Target, UPF0225 protein GA0070604_3322 from Actinomycetes: MARRGAGRGAAEGASGACPCGTGRPYPDCCGPIHRGVSTAATAEALMRSRFSAFAVGDVDHLLRSWHSSTRPATLRLDPGLRWLRLEVLGSDRGGLFDTAGTVRFRAHYREAGRPGTLEEHSRFVREDGHWTYLDAVPDRP
Starting binder, a nanobody (VHH): QVQLQESGGGLVQPGGSLRLSCAASGSISRFLSLGWYRQPPGKQREWVATINRFGILIYADSVKGRFAISRDNAKNTVYLQMNDLKPEDTAVYYCNARRGTTESWGQGTQVTVSS

Computed backbone of the complex, before any changes:
Amino acid sequence: MARRGAGRGAAEGASGACPCGTGRPYPDCCGPIHRGVSTAATAEALMRSRFSAFAVGDVDHLLRSWHSSTRPATLRLDPGLRWLRLEVLGSDRGGLFDTAGTVRFRAHYREAGRPGTLEEHSRFVREDGHWTYLDAVPDRP
Amino acid sequence: QVQLQESGGGLVQPGGSLRLSCAASGSISRFLSLGWYRQPPGKQREWVATINRFGILIYADSVKGRFAISRDNAKNTVYLQMNDLKPEDTAVYYCNARRGTTESWGQGTQVTVSS
């Protein structure tokens, strides 16, 4: 497969596979969603698209896919974190006909040259017909 | 419960720089958000900057472009680099960590910007 010369940075296309973990190439997976050509049909698809946005640095997609009640006015991504891949561990609701759902996942990253993982249980709701990220399900104390 | 301890405050001239550190007694990677707040003399505590678990950085308008929040998960430490300091930045600076309904606050470190 030919290497793509993109203006999006070196992390994009490093293996040819989309960072979101589907095994499909980024241009055939999350790329169209980031460009606004298609939308995520399920909460899981939205979660995958948001992880890929973290990995490729697409701040605009992160803001567009954020529920209006929890969306920051602006944001920056920590250049010290490199997001590598996503494992979806499970979900509850969030399907084509649902208006809310959750997704549990494990995200793999590198920070200061060291590998790490982060697990979160994220809430998603529809706003104006589109899936949006709401917030994390709170951990118990 | 995690304990937070700030350091790096002091007296500095306008235009100067300081770097605050916040050491945590446990892993910071599990907190939903880590941040800095400040309380100017005679005023209510106000938010300054936040970094969340995913490395999203958010700043108050008054410090945007001058302050930089960062973290080191391996050292369980959060930093606030403060550049181009102004007299109105004078305050006690507090480190904050949130997980679920639990919040933790440091004791505070004084920053004084005075000619």
């Amino acid at each position: 497969m030919a290497r793509r010369g993109a203006g999006r940075g070196a992390a994009e296309g490093a293996s040819g596979a989309c960072p979101c973990g589907t095994g499909r190439p980024y241009p055939d997976c999350c790329g169209p969603i980031h460009r606004g050509v298609s939308t995520a049909a399920t909460a899981e698809a939205l979660m995958r698209s948001r992880f890929s946005a973290f990995a490729v640095g697409d701040v605009d997609h992160l803001l567009r896919s954020w529920h209006s009640s929890t969306r920051p006015a602006t944001l920056r991504l920590d250049p010290g974190l490199r997001w590598l891949r996503l494992e979806v561990l499970g979900s509850d609701r969030g399907g084509l006909f649902d208006t809310a759902g959750t997704v549990r996942f494990r995200a793999h990253y590198r920070e200061a040259g060291r590998p790490g993982t982060l697990e979160e249980h994220s809430r998603f709701v529809r706003e104006d017909g589109h899936w949006t990220y709401l917030d994390a399900v709170p951990d118990r104390p | 419960q995690v304990q937070l301890q700030e350091s790096g405050g002091g007296l500095v001239q306008p235009g100067g720089s300081l770097r605050l550190s916040c050491a945590a007694s446990g892993s910071i990677s599990r907190f939903l958000s880590l941040g800095w707040y400040r309380q100017p003399p005679g005023k209510q505590r106000e938010w300054v900057a936040t970094i969340n678990r995913f490395g999203i950085l958010i700043y108050a308008d008054s410090v945007k472009g001058r302050f930089a929040i960062s973290r080191d998960n391996a050292k369980n430490t959060v930093y606030l680099q403060m550049n181009d300091l102004k007299p109105e930045d004078t305050a006690v600076y507090y480190c904050n960590a949130r997980r679920g309904t639990t919040e933790s606050w440091g004791q505070g470190t004084q920053v004084t910007v005075s000619s």

Every structure and every binding outcome described here is computed; none has been measured. Residues are numbered sequentially along each chain, so the binder's numbers are not those of an antibody scheme.

The site on the target combines a greasy patch with a charged rim. Phe54, Trp66, Leu75, Trp83, Phe105 and Leu118 supply the hydrophobic surface, while Arg76, Asp78, Glu111, Glu119, Glu120 and Asp139 supply charge. The starting nanobody meets it mainly through CDR2. Its Phe54 lies against the target's Phe54, Trp83, Phe105, Leu118 and Glu120, and its Ile56 against the target's Phe54, Trp66 and Leu75. Binder Gly55 and Leu57 form backbone-to-backbone hydrogen bonds with target Asp78 and Arg76. Binder Arg53 forms a salt bridge with target Glu120, and framework Arg71 forms one with target Glu111.

The first design carries Phe31Val, a swap in CDR1. Its predicted affinity is essentially unchanged, so the starting binder remains the current lead. Neither Phe31 nor Val31 holds a lasting contact with the target, which probably explains the indifference. The model also loses the salt bridge between binder Arg71 and target Glu111, with no visible penalty.

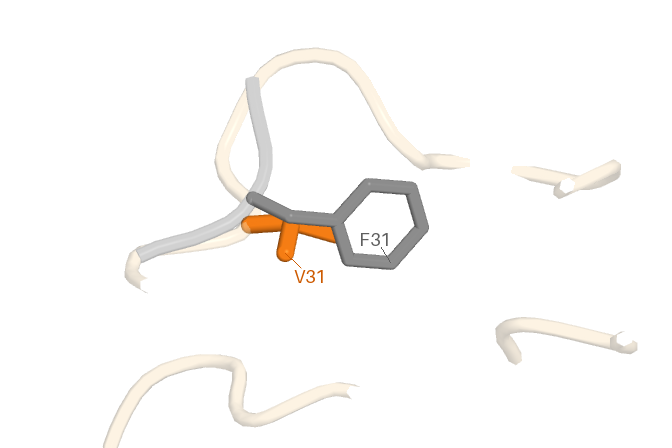
Close-up of Phe31Val, with the old side chain in gray and the new one in orange; no target residue (blue) is close enough to be drawn. Here and below, any dashes link polar atoms that lie close in one sampled model; a bond that most other predictions lack is treated as absent in the text.

The next design pairs two CDR2 swaps, Phe54Ile and Ile56Tyr. It is predicted to bind far more weakly, and the lead stays. In the lead, both side chains sit on the hydrophobic patch. The variant has no reliably modelled placement, so its new contacts cannot be read. Ile54 offers less surface than Phe and no aromatic ring, while Tyr56 brings bulk and a polar hydroxyl to a greasy spot; either may be to blame.

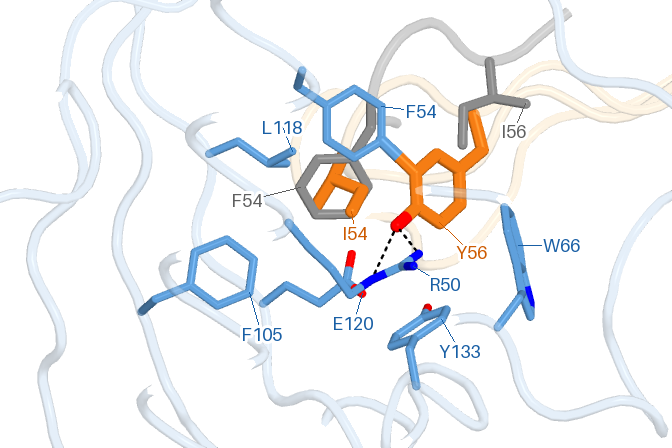
Close-up of Phe54Ile and Ile56Tyr near target Phe54, Trp66, Phe105, Leu118 and Glu120.

Ile56Val in CDR2 now comes together with Thr102Arg in CDR3. This design ranks better than the starting binder and becomes the current lead, carrying both swaps forward. Val56 keeps all of Ile56's neighbors: target Phe54, Trp66 and Leu75. Position 102 has no lasting target contact before or after, though binder Arg99 now rests against target Asp139. The contacts do not settle which swap helps.

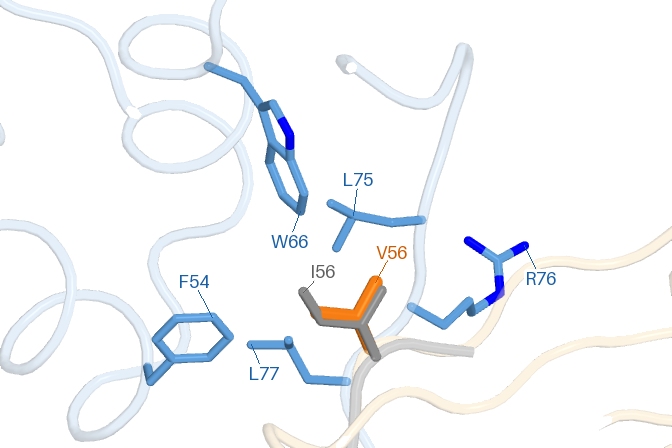
Close-up of Ile56Val beside target Phe54, Trp66, Leu75, Arg76 and Leu77.

Arg102Glu then reverses the charge at that CDR3 position. Predicted affinity barely moves, and the lead keeps Arg102. Neither side chain holds a lasting contact with the target, so the charge here probably matters little.

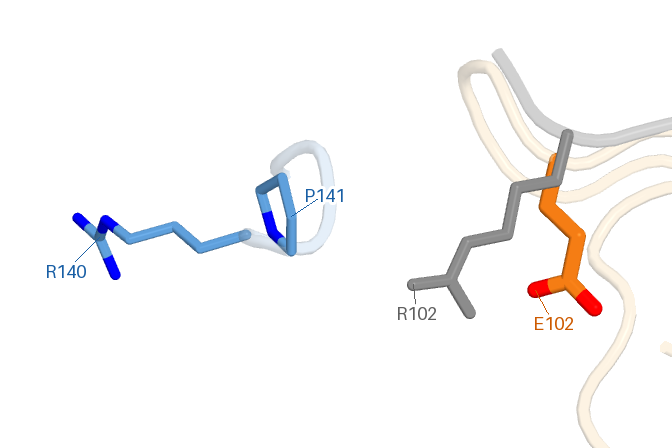
Close-up of Arg102Glu, with target Arg140 and Pro141 drawn.

In the following design, Phe54Met is the only swap, at the center of CDR2. It is predicted to bind more tightly and becomes the current lead. Met54 keeps Phe54's contacts with target Phe54, Trp83, Phe105 and Leu118, and its backbone gains a hydrogen bond to Trp83. Elsewhere, binder Leu32 now meets target Pro138, while Arg99 loses its salt bridge with Asp139 but still touches that residue. A flexible, unbranched hydrophobic chain appears to suit this patch slightly differently from a rigid ring, and here the swap stands alone, so the gain belongs to it.

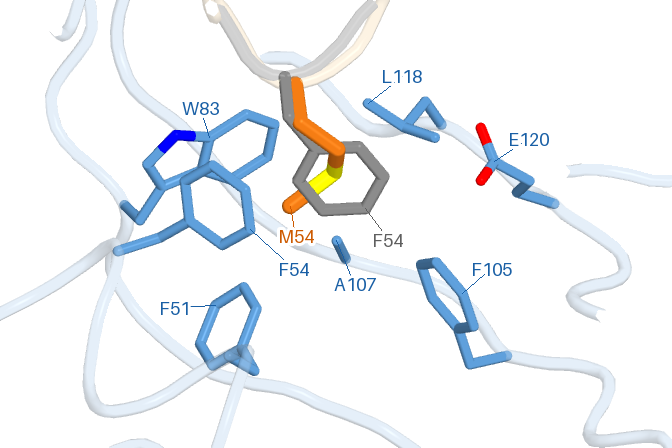
Close-up of Phe54Met among target Phe51, Phe54, Trp83, Phe105, Ala107, Leu118 and Glu120.

Four swaps arrive together next: Met54Phe, Leu57Ile and Ile58Val in CDR2, and Arg99Asn in CDR3. The design ranks far worse, and the lead is unchanged. Phe54 still covers the greasy patch but loses the backbone hydrogen bond to target Trp83. Ile57 keeps its backbone pairing with target Arg76 but no longer touches Leu77. Val58 has only a faint contact with Pro72 and Thr74, where Ile58 lay firmly on Pro72. Asn99 hydrogen-bonds to the backbone of target Asp139, and binder Arg53 forms a salt bridge with that same residue. These modest changes do not clearly explain so large a predicted loss, and no single swap can be blamed.

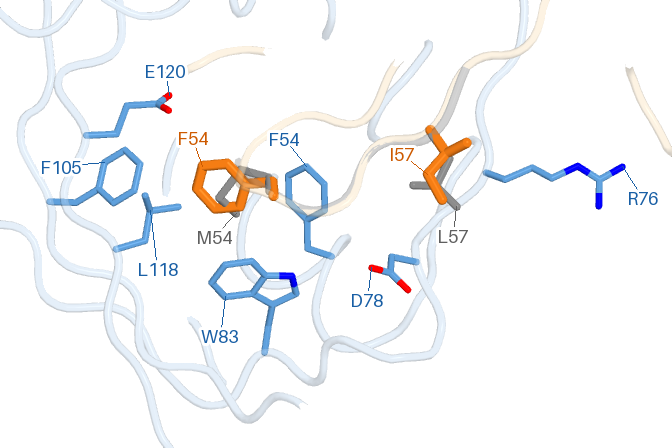
Close-up of Met54Phe and Leu57Ile near target Phe54, Arg76, Asp78, Trp83, Phe105, Leu118 and Glu120.

Asn52Asp and Ile58Val, both in CDR2, make up the next design. It is expected to bind about as well as the current lead, which stays in place. Residue 52 has no lasting target contact in either form, and Val58 rests on target Pro72 just as Ile58 does. One small hydrophobic side chain seems to replace the other without cost.

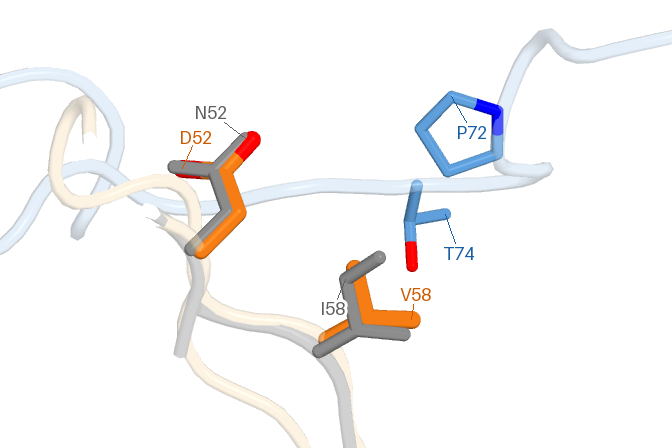
Close-up of Ile58Val and Asn52Asp, with target Pro72 and Thr74 drawn.

Another CDR2 pair follows, Ile51Leu with Leu57Phe. Together they are expected to hurt binding badly, and the lead holds. Ile51 only grazes target Asp78, but Leu57 lies against Arg76, Leu77 and Asp78 and pairs with Arg76 through its backbone. The variant cannot be placed with confidence. Phe57's larger ring may fit poorly where Leu57 sits, though Ile51Leu could share the blame.

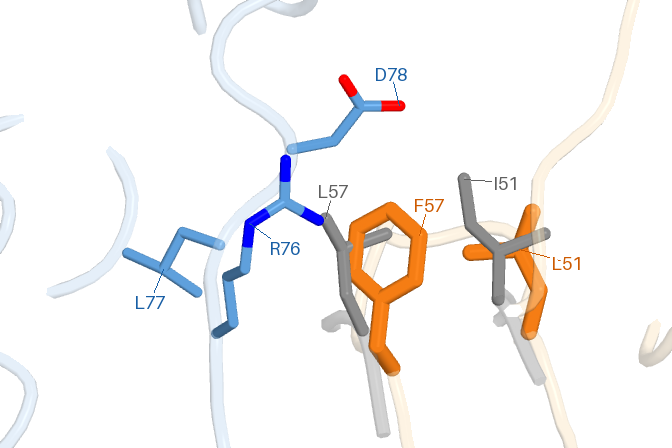
Close-up of Leu57Phe and Ile51Leu beside target Arg76, Leu77 and Asp78.

Met54Gly, Gly55Leu and Tyr59Gln in CDR2 are then joined by Arg99Asn in CDR3. Predicted affinity falls sharply, leaving the lead as it was. In the lead, Met54 fills the hydrophobic patch, Gly55 pairs with target Asp78 through its backbone, Tyr59 lightly touches Arg76, and Arg99 rests against Asp139. No dependable arrangement emerges for the variant. Gly54 has no side chain to cover the greasy patch, a likely part of the loss, but the four swaps are not separated.

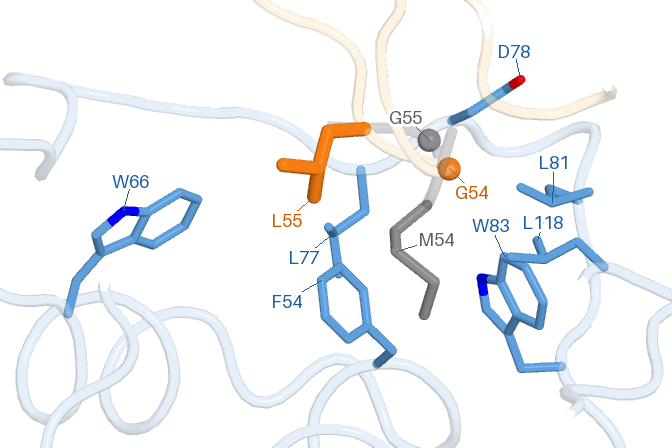
Close-up of Met54Gly and Gly55Leu, with the variant laid onto the earlier design's pose, near target Phe54, Trp66, Leu77, Asp78, Leu81, Trp83 and Leu118.

Charge enters CDR2 twice in the next design, through Ile51Glu and Tyr59Arg. It is predicted to bind much more weakly, so the lead does not change. Ile51 and Tyr59 make only light contacts, with target Asp78 and Arg76 respectively, and the variant's own contacts are too uncertain to read. Each new charge would face a like charge, Glu51 near Asp78 and Arg59 near Arg76, which may explain the loss.

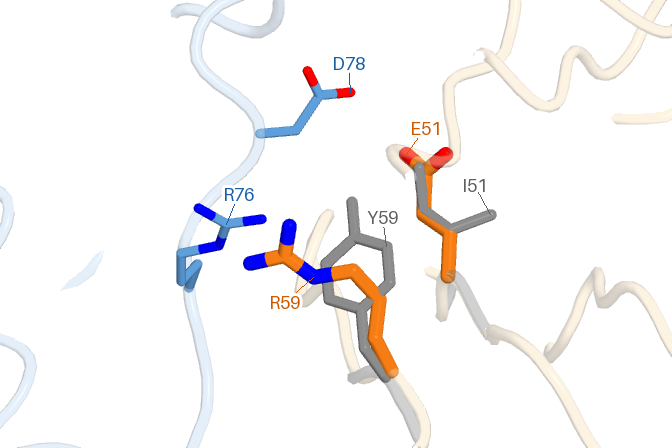
Close-up of Tyr59Arg and Ile51Glu, with the variant laid onto the earlier design's pose, beside target Arg76 and Asp78.

Ile58Val returns, this time with Arg102Phe in CDR3. The design ranks level with the current lead, which is kept. Val58 stays on target Pro72. Arg102 has only a slight contact with Pro141, and Phe102 has none that lasts, so little seems to be at stake there.

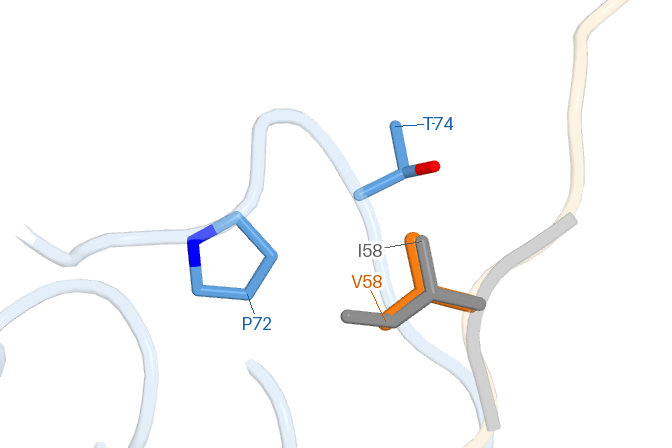
Close-up of Ile58Val, with target Pro72 and Thr74 drawn.

Now Ile58Val is tried alone. Predicted affinity again stays where it was, as does the lead. Both side chains rest on target Pro72, and losing one carbon appears not to matter.

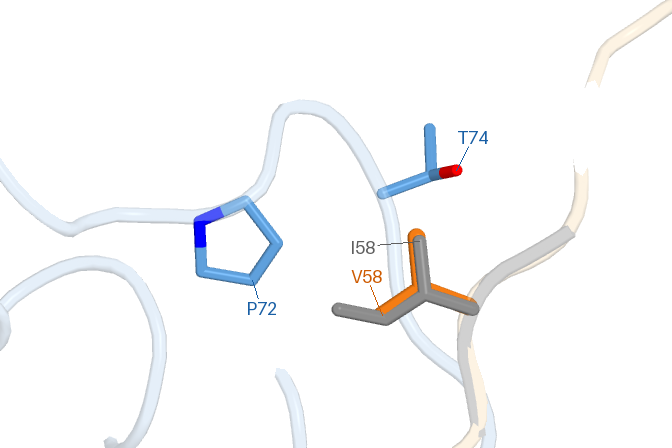
Close-up of Ile58Val as a single swap, beside target Pro72 and Thr74.

Tyr59Arg is also tested alone. It is expected to hurt binding, and the lead keeps Tyr59. Arg59 sits close to target Arg76, and repulsion between the two positive charges is the probable reason. Around it, binder Arg53 trades its salt bridge with Glu120 for one with Asp139, Ile58 reaches Leu75, and Lys64 loses a hydrogen bond to Thr74.

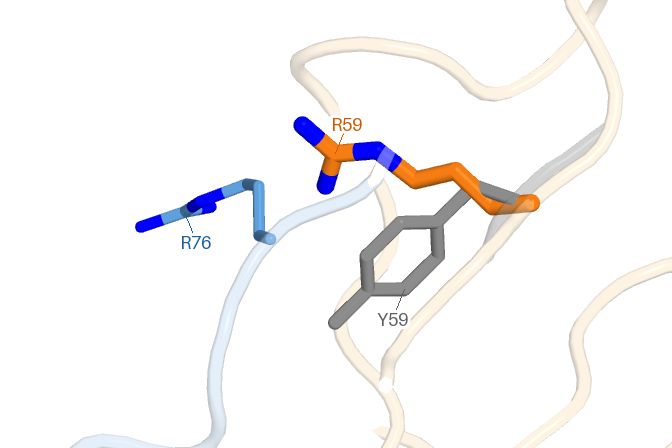
Close-up of Tyr59Arg next to target Arg76.

A further design combines Leu32Ile in CDR1, Met54Phe and Leu57Phe in CDR2, and Arg102Tyr in CDR3. It ranks far worse, and the lead survives. The swaps replace Leu32's contact with target Pro138, Met54's hold on the greasy patch, Leu57's contacts around Arg76 and Arg102's faint touch on Pro141. With no trustworthy pose, the contacts cannot show which replacement does the damage.

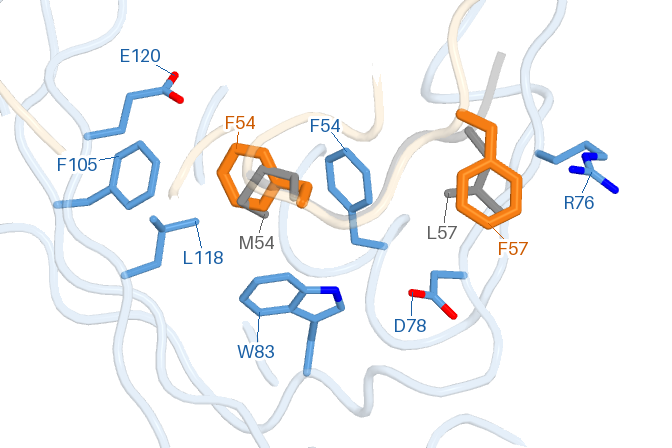
Close-up of Met54Phe and Leu57Phe near target Phe54, Arg76, Asp78, Trp83, Phe105, Leu118 and Glu120.

Leu32Ile appears again, now with Leu57Arg in CDR2. Binding is predicted to be much weaker, so neither swap is adopted. Leu57 lies against target Arg76, Leu77 and Asp78; the variant's position is unresolved. Arg57 would bring positive charge close to Arg76, a plausible cause, although Leu32Ile may contribute.

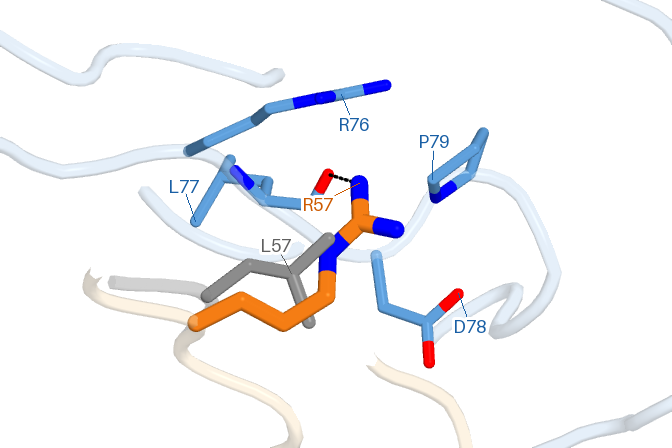
Close-up of Leu57Arg with target Arg76, Leu77, Asp78 and Pro79.

The next design joins Leu34Asn in CDR1, Asn52Asp and Ile58Val in CDR2, and Arg99Asn in CDR3. It is predicted to bind more tightly, and all four swaps enter the current lead. Positions 34 and 52 have no lasting target contact before or after, and Val58 stays on target Pro72. Asn99 rests on Pro138 and its side chain hydrogen-bonds to the backbone of Asp139, where Arg99 merely lay against Asp139. Binder Arg53 moves its salt bridge from Glu120 to Asp139, and framework Asn73 gains a hydrogen bond to Glu111. Since Asn52Asp and Ile58Val together changed nothing earlier, Arg99Asn or Leu34Asn is the likelier source, but the two are not separated.

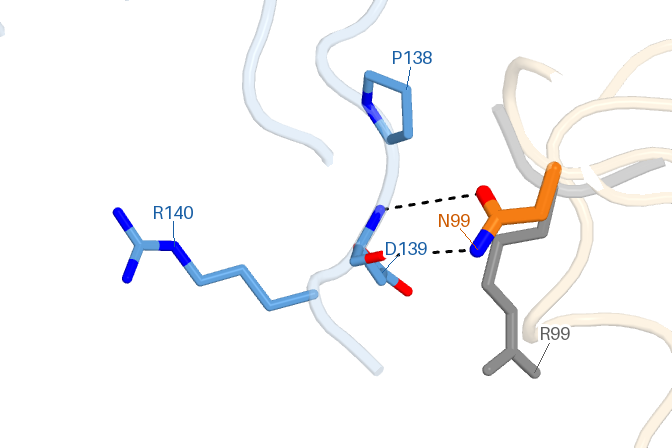
Close-up of Arg99Asn beside target Pro138, Asp139 and Arg140.

Leu32Ile in CDR1 and Met54Ile in CDR2 form the following design. It ranks far worse, and the lead stands. Ile32 keeps target Pro138 and adds Ala136, whereas Ile54 loses Phe51 and Leu118 while retaining Phe54, Trp83 and Phe105. The shorter, branched Ile54 probably covers the patch less well, though Leu32Ile is not cleared.

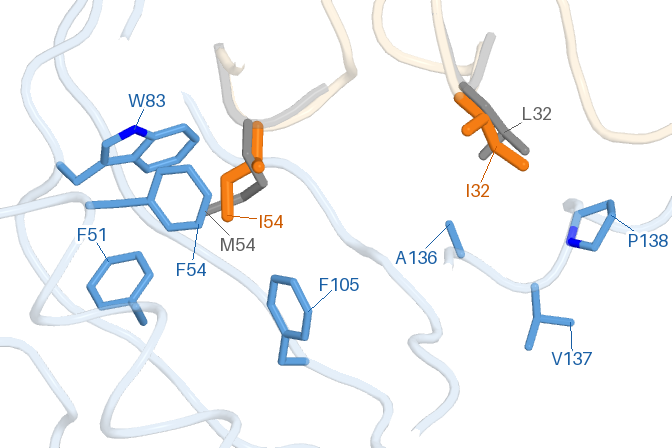
Close-up of Met54Ile and Leu32Ile with target Phe51, Phe54, Trp83, Phe105, Ala136, Val137 and Pro138.

The overall best is therefore the lead carrying Leu34Asn, Asn52Asp, Phe54Met, Ile56Val, Ile58Val, Arg99Asn and Thr102Arg, predicted to bind far more tightly than the starting binder: QVQLQESGGGLVQPGGSLRLSCAASGSISRFLSNGWYRQPPGKQREWVATIDRMGVLVYADSVKGRFAISRDNAKNTVYLQMNDLKPEDTAVYYCNARNGTRESWGQGTQVTVSS

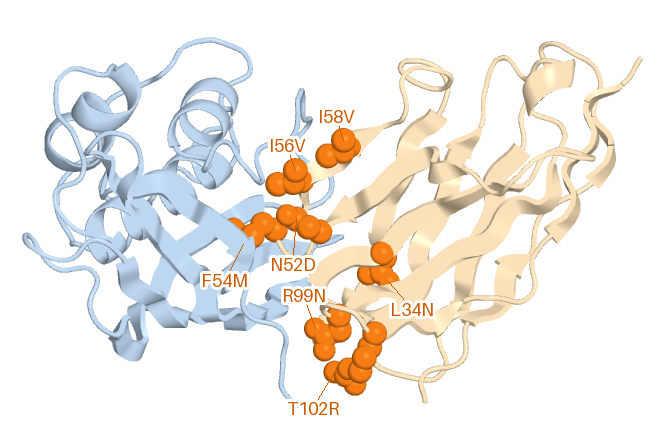
The whole final complex, target in pale blue and binder in pale orange, with side chains that differ from the start as orange spheres.

For this target, the predictions favor a CDR2 that buries hydrophobic side chains in the greasy patch and keeps its backbone bonds to Asp78 and Arg76. Position 54 carries the center and favors Met, which beats Phe in a direct comparison; Ile and Gly appear there only in much weaker combinations. Position 56 suits a compact hydrophobic residue, Val or Ile, and position 58 accepts either equally. Leu is the safest choice at 57, since Ile, Phe and Arg all occur in poor designs, though never alone. Gly55 and Ile51 are also best kept, with the same doubt.

Around the rim, charge needs matching. Arg53 finds an acidic partner in Glu120 or Asp139, whereas Arg at 59 hurts beside Arg76, so Tyr is preferred. Asn99 offers a polar side chain to the backbone of Asp139 and belongs to the best design, but its own share is unproven. Leu32 is the cautious choice facing Pro138, because Ile there has come only with other swaps in poor designs. Positions 31 and 102 appear tolerant and offer little to gain. What to avoid, above all, is shrinking the side chain at 54 or placing positive charge against Arg76.